Researcher: What surface does this nanobody cover on its target, a YbhB/YbcL family Raf kinase inhibitor-like protein?

The target sequence is MAQSQPPKHARAPLAIQAVQAQMAGAVVLTSPAIGADGRIDPIYSADQDNLSPPLAWNRVLEARSFALIVEDPDAPGDDPFVHWMIWDIPGTVTELHRGVMEGPYPQSPVGPIQGKNGHGHNAWFGPRPPAGHGLHRYHFQLFALAKPLGMGPNTALPDLLNALKANTIASGELVGTFETKDPADLSPPRTFAAHDAGRGGLDEDDVDRHAPHDGDGVVRR

The starting nanobody is EVQLLESGGGEVQPGGSLRLSCAASGFTVSTAIMSWYRQAPGKQREWVSTITRDGDTFYAESVKGRFTISRDNAKNTLYLQMSSLRAEDTAVYYCAAIALVNGGSKYKKYWGQGTLVTVKP

Backbone model:
């Protein structure tokens, strides 16, 4: 390879690096889930509500579909950990709502196919880096495609990447960070249960099951 | 017009079994992506299981190994066989379809009215 071999613990390339779209950076991806400090709000973490964060991006006129791959290259092991794979998002769609429902065919919007994350579930899996590891970077990598892929929800990442290499016309990346503090790094430990009800204060809201746009993306209460 | 009519709900003791049915009309189940969802009182609707047009099956982690989705194309009916039922399985269960309407170019989603499953404490 290039100048030198990466260290034994170096990661395989991220999806966006492997695909190398001609118009890299032409997709601008944003999320209110990532604060001004670059950190992902804890409600999206695996230890709290484990909700997919809301995402928005610009229209790409030639795009017939989008694909999104979320990876943590800082996870232990040789490969980035895959937190989310979703493709065949219609080219007319410029956002994903908070809390995309588990399953291979989410229904808000209709069209996307959700692949298996690094834990084998057709869903988002939120940040849960090992305690004391410091900040991990979560790369939200969005690809604008010349056509829908139509690949089934059991498609493995290597096959998805090959299809992206052949079909991607533009891409963009958003990076958020998350950290699980090591309890040993805190001031004298509090001698009781952490009282703070920092656990999701959101209660389930009522939902309308006959609404055409269900997705039940209304997460809260 | 498209209709999805669920049946087979009822009360059952923990560890028991039920089979839910969803009779479809207005489209052929083998040409659609068919799913079961559920909604417990006071909770958001959640996905349970899906069978694709090609017959591949998918299950939420909470039901894997206990529930089986299937369809009978001759009867145009979707099924959910539930076993080893637990209190947390108590919910209204909904049949759903993602299908093309009248040869249209866009997929639409359709919902049934639901059937209640109660697992006694």
């Amino acid at each position: 390879m290039a100048q030198s071999q990466p260290p034994k613990h170096a990661r395989a390339p991220l999806a966006i690096q492997a695909v190398q779209a001609q118009m890299a950076g032409a997709v601008v991806l944003t999320s209110p889930a990532i604060g001004a400090d670059g950190r992902i709000d804890p409600i999206y973490s695996a230890d709290q509500d484990n909700l997919s964060p809301p995402l928005a991006w610009n229209r790409v006129l030639e795009a017939r579909s989008f694909a999104l791959i979320v990876e943590d290259p800082d996870a232990p092991g040789d490969d980035p950990f895959v937190h989310w794979m979703i493709w065949d998002i219609p080219g007319t769609v410029t956002e994903l709502h908070r809390g995309v429902m588990e399953g291979p065919y989410p229904q808000s919007p209709v069209g996307p196919i959700q692949g298996k994350n690094g834990h084998g579930h057709n869903a988002w899996f939120g940040p849960r880096p090992p305690a004391g590891h410091g900040l991990h970077r979560y790369h939200f990598q969005l690809f604008a495609l010349a056509k829908p892929l139509g690949m089934g929800p059991n498609t493995a990442l290597p096959d998805l990447l090959n299809a992206l290499k052949a079909n991607t016309i533009a891409s963009g990346e958003l990076v958020g960070t998350f950290e699980t503090k090591d309890p040993a790094d805190l001031s004298p430990p509090r001698t009781f249960a952490a009282h703070d009800a920092g656990r999701g204060g959101l209660d389930e809201d009522d939902v309308d099951r006959h609404a055409p746009h269900d997705g039940d993306g209304v997460v809260r209460r | 017009e498209v209709q999805l009519l669920e049946s087979g709900g009822g009360e059952v003791q923990p560890g028991g079994s039920l089979r839910l049915s969803c009779a479809a009309s207005g489209f052929t189940v083998s040409t659609a992506i068919m799913s079961w969802y559920r909604q417990a009182p006071g909770k958001q609707r959640e996905w349970v299981s899906t069978i694709t047009r090609d017959g591949d099956t998918f299950y939420a982690e909470s039901v894997k190994g206990r529930f089986t989705i299937s369809r009978d194309n001759a009867k145009n009916t979707l099924y959910l066989q539930m076993s080893s039922l637990r209190a947390e399985d108590t919910a209204v269960y909904y049949c759903a379809a993602i299908a093309l309407v009248n040869g249209g170019s866009k997929y639409k989603k359709y919902w049934g009215q639901g059937t209640l499953v109660t697992v006694k404490p």

Modeller: It covers a patch of loops, chiefly target M101 to V110, along with P153 and N154. Numbering runs sequentially along each chain, with no antibody scheme. All structures and changes in binding here are computed, not measured.

Researcher: How does K109V, in the binder's CDR3, fare?

Modeller: The calculation strongly favors it, making it the incumbent, or running best. Lysine touches target Q107 and V110 and hydrogen-bonds to the Q107 backbone, while valine only rests against Q107. The binder shifts, and its Y37, D56 and E61 gain hydrogen bonds to target Q107, N154 and E102, respectively. A shorter, uncharged side chain may let it settle better.

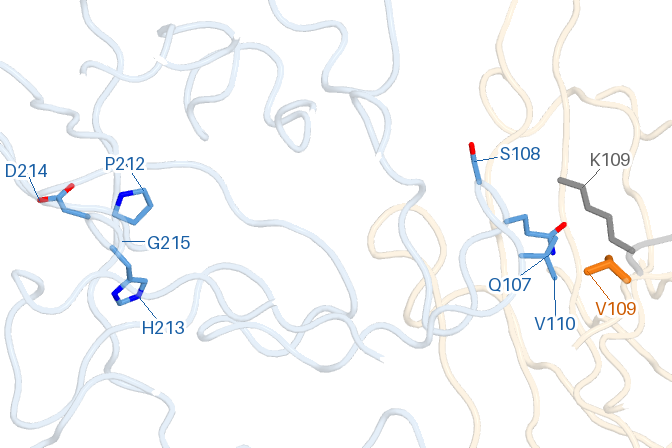
K109V near target Q107 and V110, with the old side chain gray, the new one orange and target residues blue. In every panel, a dashed line is a polar contact in that particular model; the text counts only contacts that most of the models share.

Researcher: What about I98P with Y107L, both in CDR3?

Modeller: That mutant is strongly disfavored. In the incumbent, binder I98 meets target Y105, and binder Y107 meets target V110 and G111. The mutant cannot be placed reliably. Proline may distort the loop, but the two swaps cannot be separated.

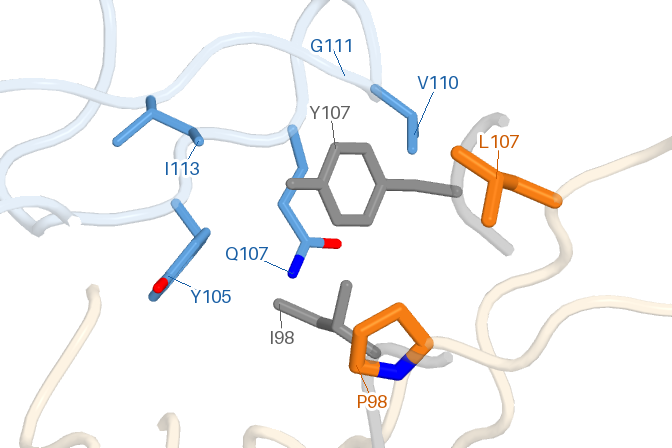
I98P and Y107L laid onto the earlier pose, near target Y105, V110 and G111.

Researcher: And F58V, in CDR2?

Modeller: The calculation disfavors it heavily. Phenylalanine lies against target P104, K116, N122, P153 and N154, all of which valine hardly reaches. The pose moves, bringing binder T52 to target P153 but breaking hydrogen bonds to target N154 and E102. This patch seems to need a broad ring.

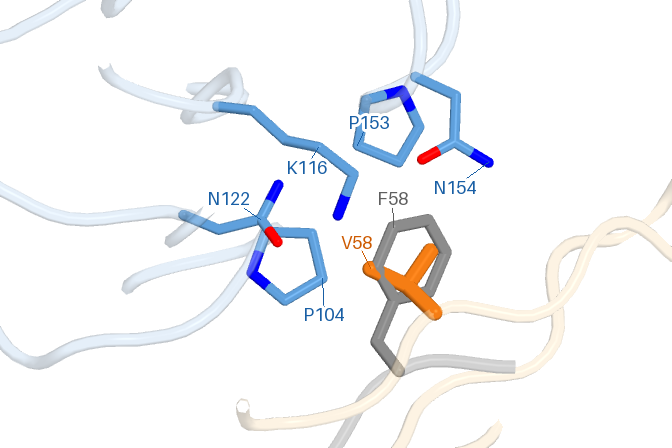
F58V among target P104, K116, N122, P153 and N154.

Researcher: What happens with F58Y and I98V together?

Modeller: They are strongly disfavored. No dependable pose emerges to show what becomes of the contacts around target P104 and Y105. One swap adds a hydroxyl and the other removes a carbon, and either or both could be responsible.

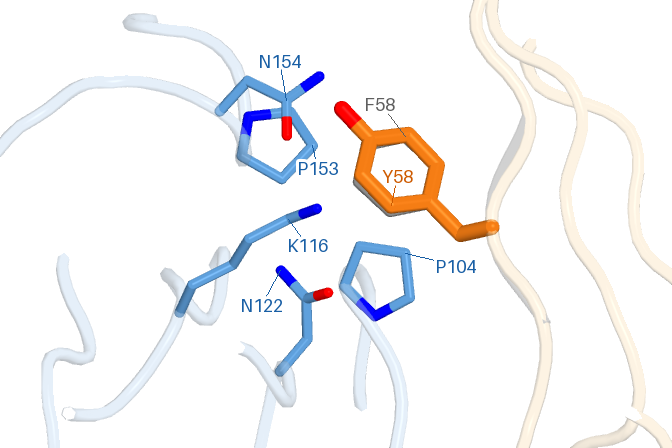
F58Y laid onto the earlier pose, near target P104, P153 and N154.

Researcher: How about I98L alone?

Modeller: The calculation is indifferent, so the K109V incumbent stays. Leucine meets target Y105 as isoleucine does, although the binder shifts, losing its D56 hydrogen bond to target N154 and its W111 contact with target Q107. An equally sized hydrophobic side chain appears acceptable.

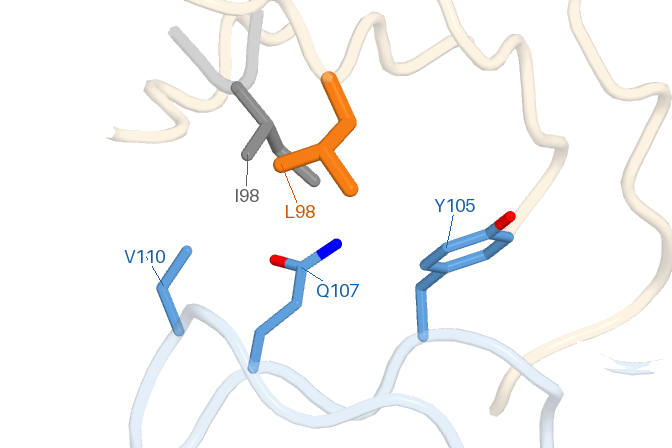
I98L beside target Y105, Q107 and V110.

Researcher: What does Y107R with V109S do in CDR3?

Modeller: This pair is favored and becomes the incumbent. Where tyrosine touches target V110 and G111, arginine lies against target Y105 and I113. Serine replaces valine's packing with a hydrogen bond to target Q107, while binder D56 loses its bond to target N154 as the pose adjusts. A small hydroxyl plausibly suits glutamine's amide, but the gain belongs to the swaps jointly.

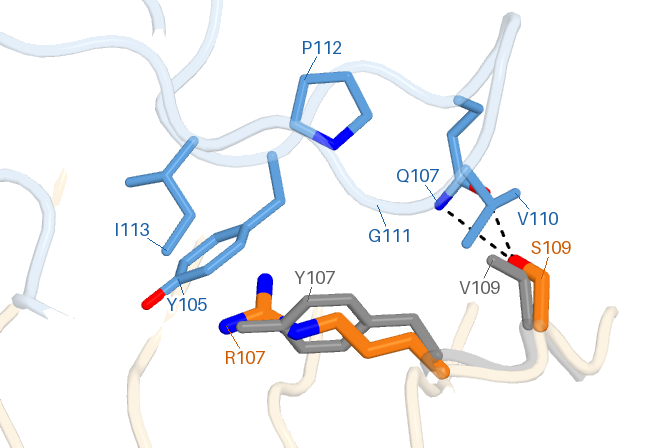
Y107R and V109S near target Y105, Q107, V110 and I113.

Researcher: And T50Y in CDR2, combined with I98L?

Modeller: The calculation strongly disfavors them. In the incumbent, binder T50 sits against target P104 and Y105, and binder I98 against target Q107; the mutant has no trustworthy placement. Since I98L alone is neutral in the preceding incumbent, crowding by tyrosine is the likelier cause, though unproven.

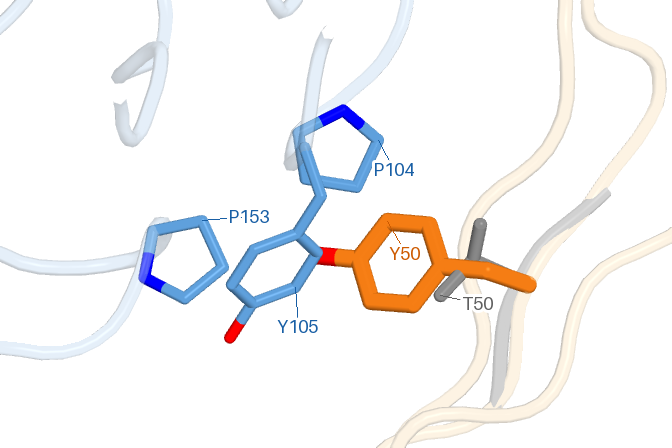
T50Y laid onto the earlier pose, near target P104, Y105 and P153.

Researcher: How does R107T with S109R come out?

Modeller: It is disfavored. Threonine makes no lasting contact, giving up arginine's hold on target Y105 and I113. In a shifted pose, the new binder R109 touches target Q107 and hydrogen-bonds to the backbone of target Y105 and P106, replacing serine's bond to Q107. Those new bonds apparently do not repay the combined losses.

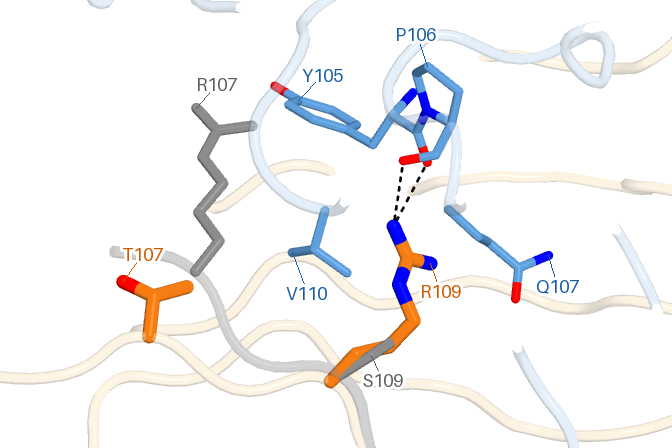
R107T and S109R near target Y105, P106 and Q107, with the old binder laid onto the new pose.

Researcher: What about S109K by itself?

Modeller: Restoring lysine is strongly disfavored. It still touches target Q107, but serine's hydrogen bond disappears. Together with K109V, this suggests that a long, positive side chain fits poorly here.

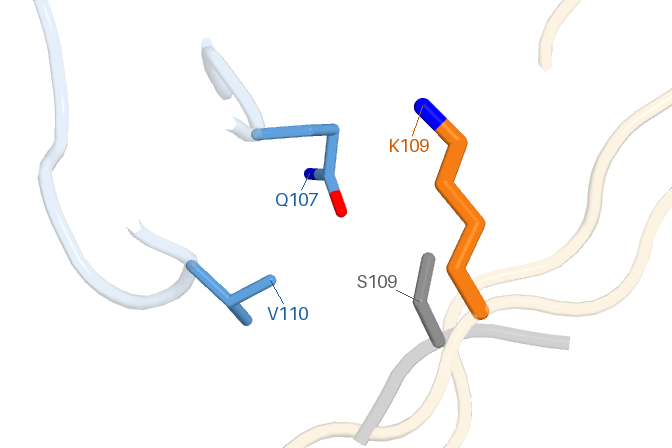
S109K beside target Q107 and V110.

Researcher: And T52F in CDR2, with R107Y?

Modeller: The calculation disfavors this mutant by a wide margin. The incumbent's T52 only grazes target Y105, while its R107 meets target Y105 and I113. The mutant's pose is too uncertain to interpret. Earlier designs accommodate binder Y107, which casts suspicion on the bulky phenylalanine without isolating it.

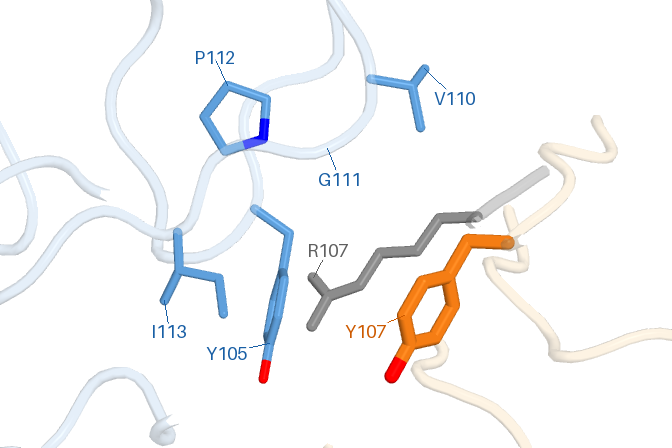
R107Y laid onto the earlier pose, near target Y105, V110 and I113.

Researcher: What does F58Y do alone?

Modeller: It is favored, and is carried forward in the new incumbent. Tyrosine keeps phenylalanine's contacts with target P104 and P153 but leaves N122 and N154. The binder resettles, its R45 replacing W47 against target M101 and its T52 reaching target Y105. Binder Y37 trades its hydrogen bond to target Q107 for packing, and binder T50 leaves target P104.

These exchanges do not clearly explain the gain. The result does suggest that the earlier F58Y pairing suffers from I98V or from its different CDR3 background.

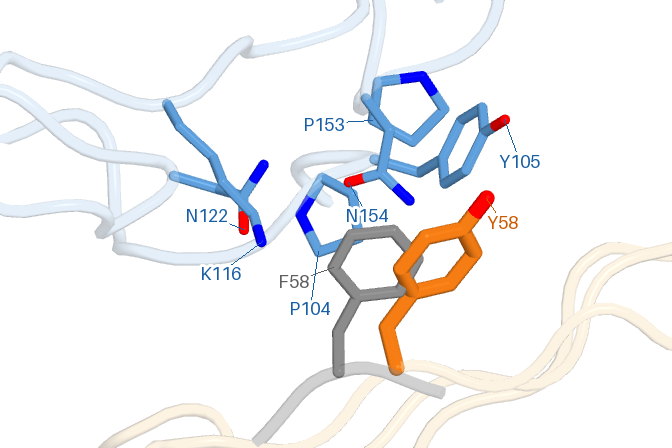
F58Y among target P104, N122, P153 and N154.

Researcher: How about I98F?

Modeller: That swap is heavily disfavored. Like isoleucine, phenylalanine touches target Y105 and Q107, but the pose moves. Binder Y37 and A96 lose target Q107, and binder R45 loses target M101, although binder T50 gains target Y105 and binder Y58 bonds to target N154. The larger ring may push the binder out of a better seat.

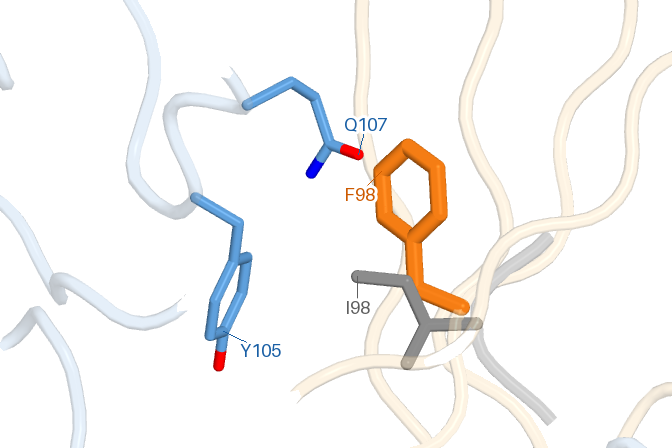
I98F beside target Y105 and Q107, with the old binder laid onto the new pose.

Researcher: And I33W, in CDR1?

Modeller: It is neither favored nor disfavored, so the incumbent stands. Both side chains lean on target Y105. The larger surface and a new backbone hydrogen bond from binder Y110 to target Q107 bring no evident advantage.

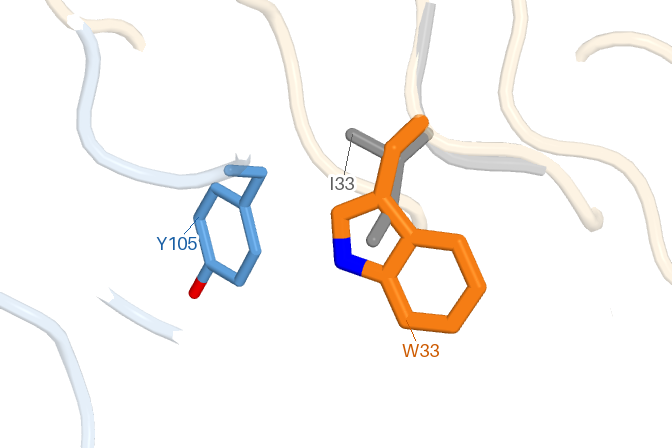
I33W beside target Y105.

Researcher: What about T52V?

Modeller: The calculation rates it about level, and threonine stays. The two similarly shaped residues both touch target Y105, suggesting that the hydroxyl matters little.

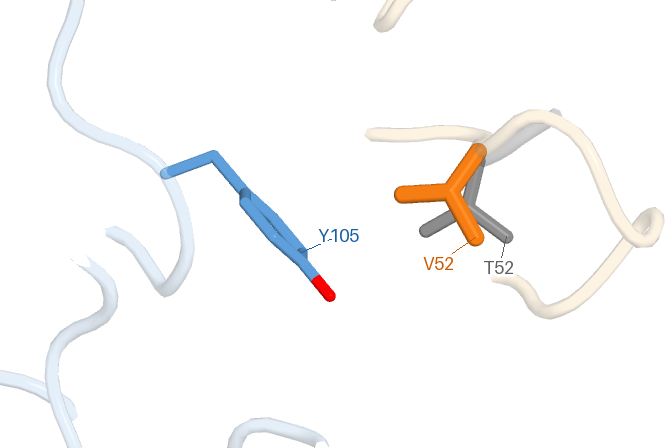
T52V beside target Y105.

Researcher: Which design is best overall?

Modeller: The incumbent carrying F58Y, Y107R and K109S, the last reached by way of valine. It is strongly favored over the start, and its interface is predicted with confidence.

Its sequence is EVQLLESGGGEVQPGGSLRLSCAASGFTVSTAIMSWYRQAPGKQREWVSTITRDGDTYYAESVKGRFTISRDNAKNTLYLQMSSLRAEDTAVYYCAAIALVNGGSKRKSYWGQGTLVTVKP

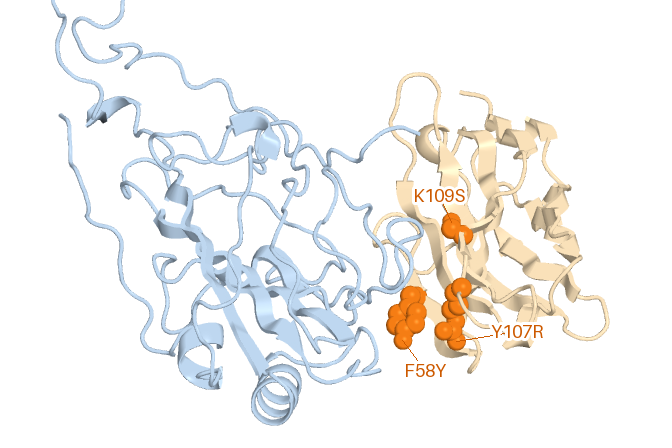
The whole final complex, with the target pale blue, the binder pale orange and the side chains changed by F58Y, Y107R and K109S as orange spheres.

Researcher: So what does this target want from a binder?

Modeller: The predictions favor a close fit along the target loop from M101 to Q107. Binder framework residues Y37, R45 and W47 cover its first part. Binder I33, T52 and I98 surround target Y105, while binder Y37, A96, A97, I98, S109 and W111 gather around target Q107.

On the binder, they favor an aromatic ring at 58, preferably tyrosine, against target P104 and P153, and a small, uncharged residue at 109. Serine there, paired with arginine at 107, does best, although that arginine is not among the final contacts. Position 98 suits isoleucine or leucine, 33 accepts isoleucine or tryptophan, and 52 accepts threonine or valine.

They argue against lysine at 109, valine at 58 and phenylalanine at 98. Proline at 98, arginine at 109 and aromatic rings at 50 or 52 also look risky, though that evidence comes only from paired swaps.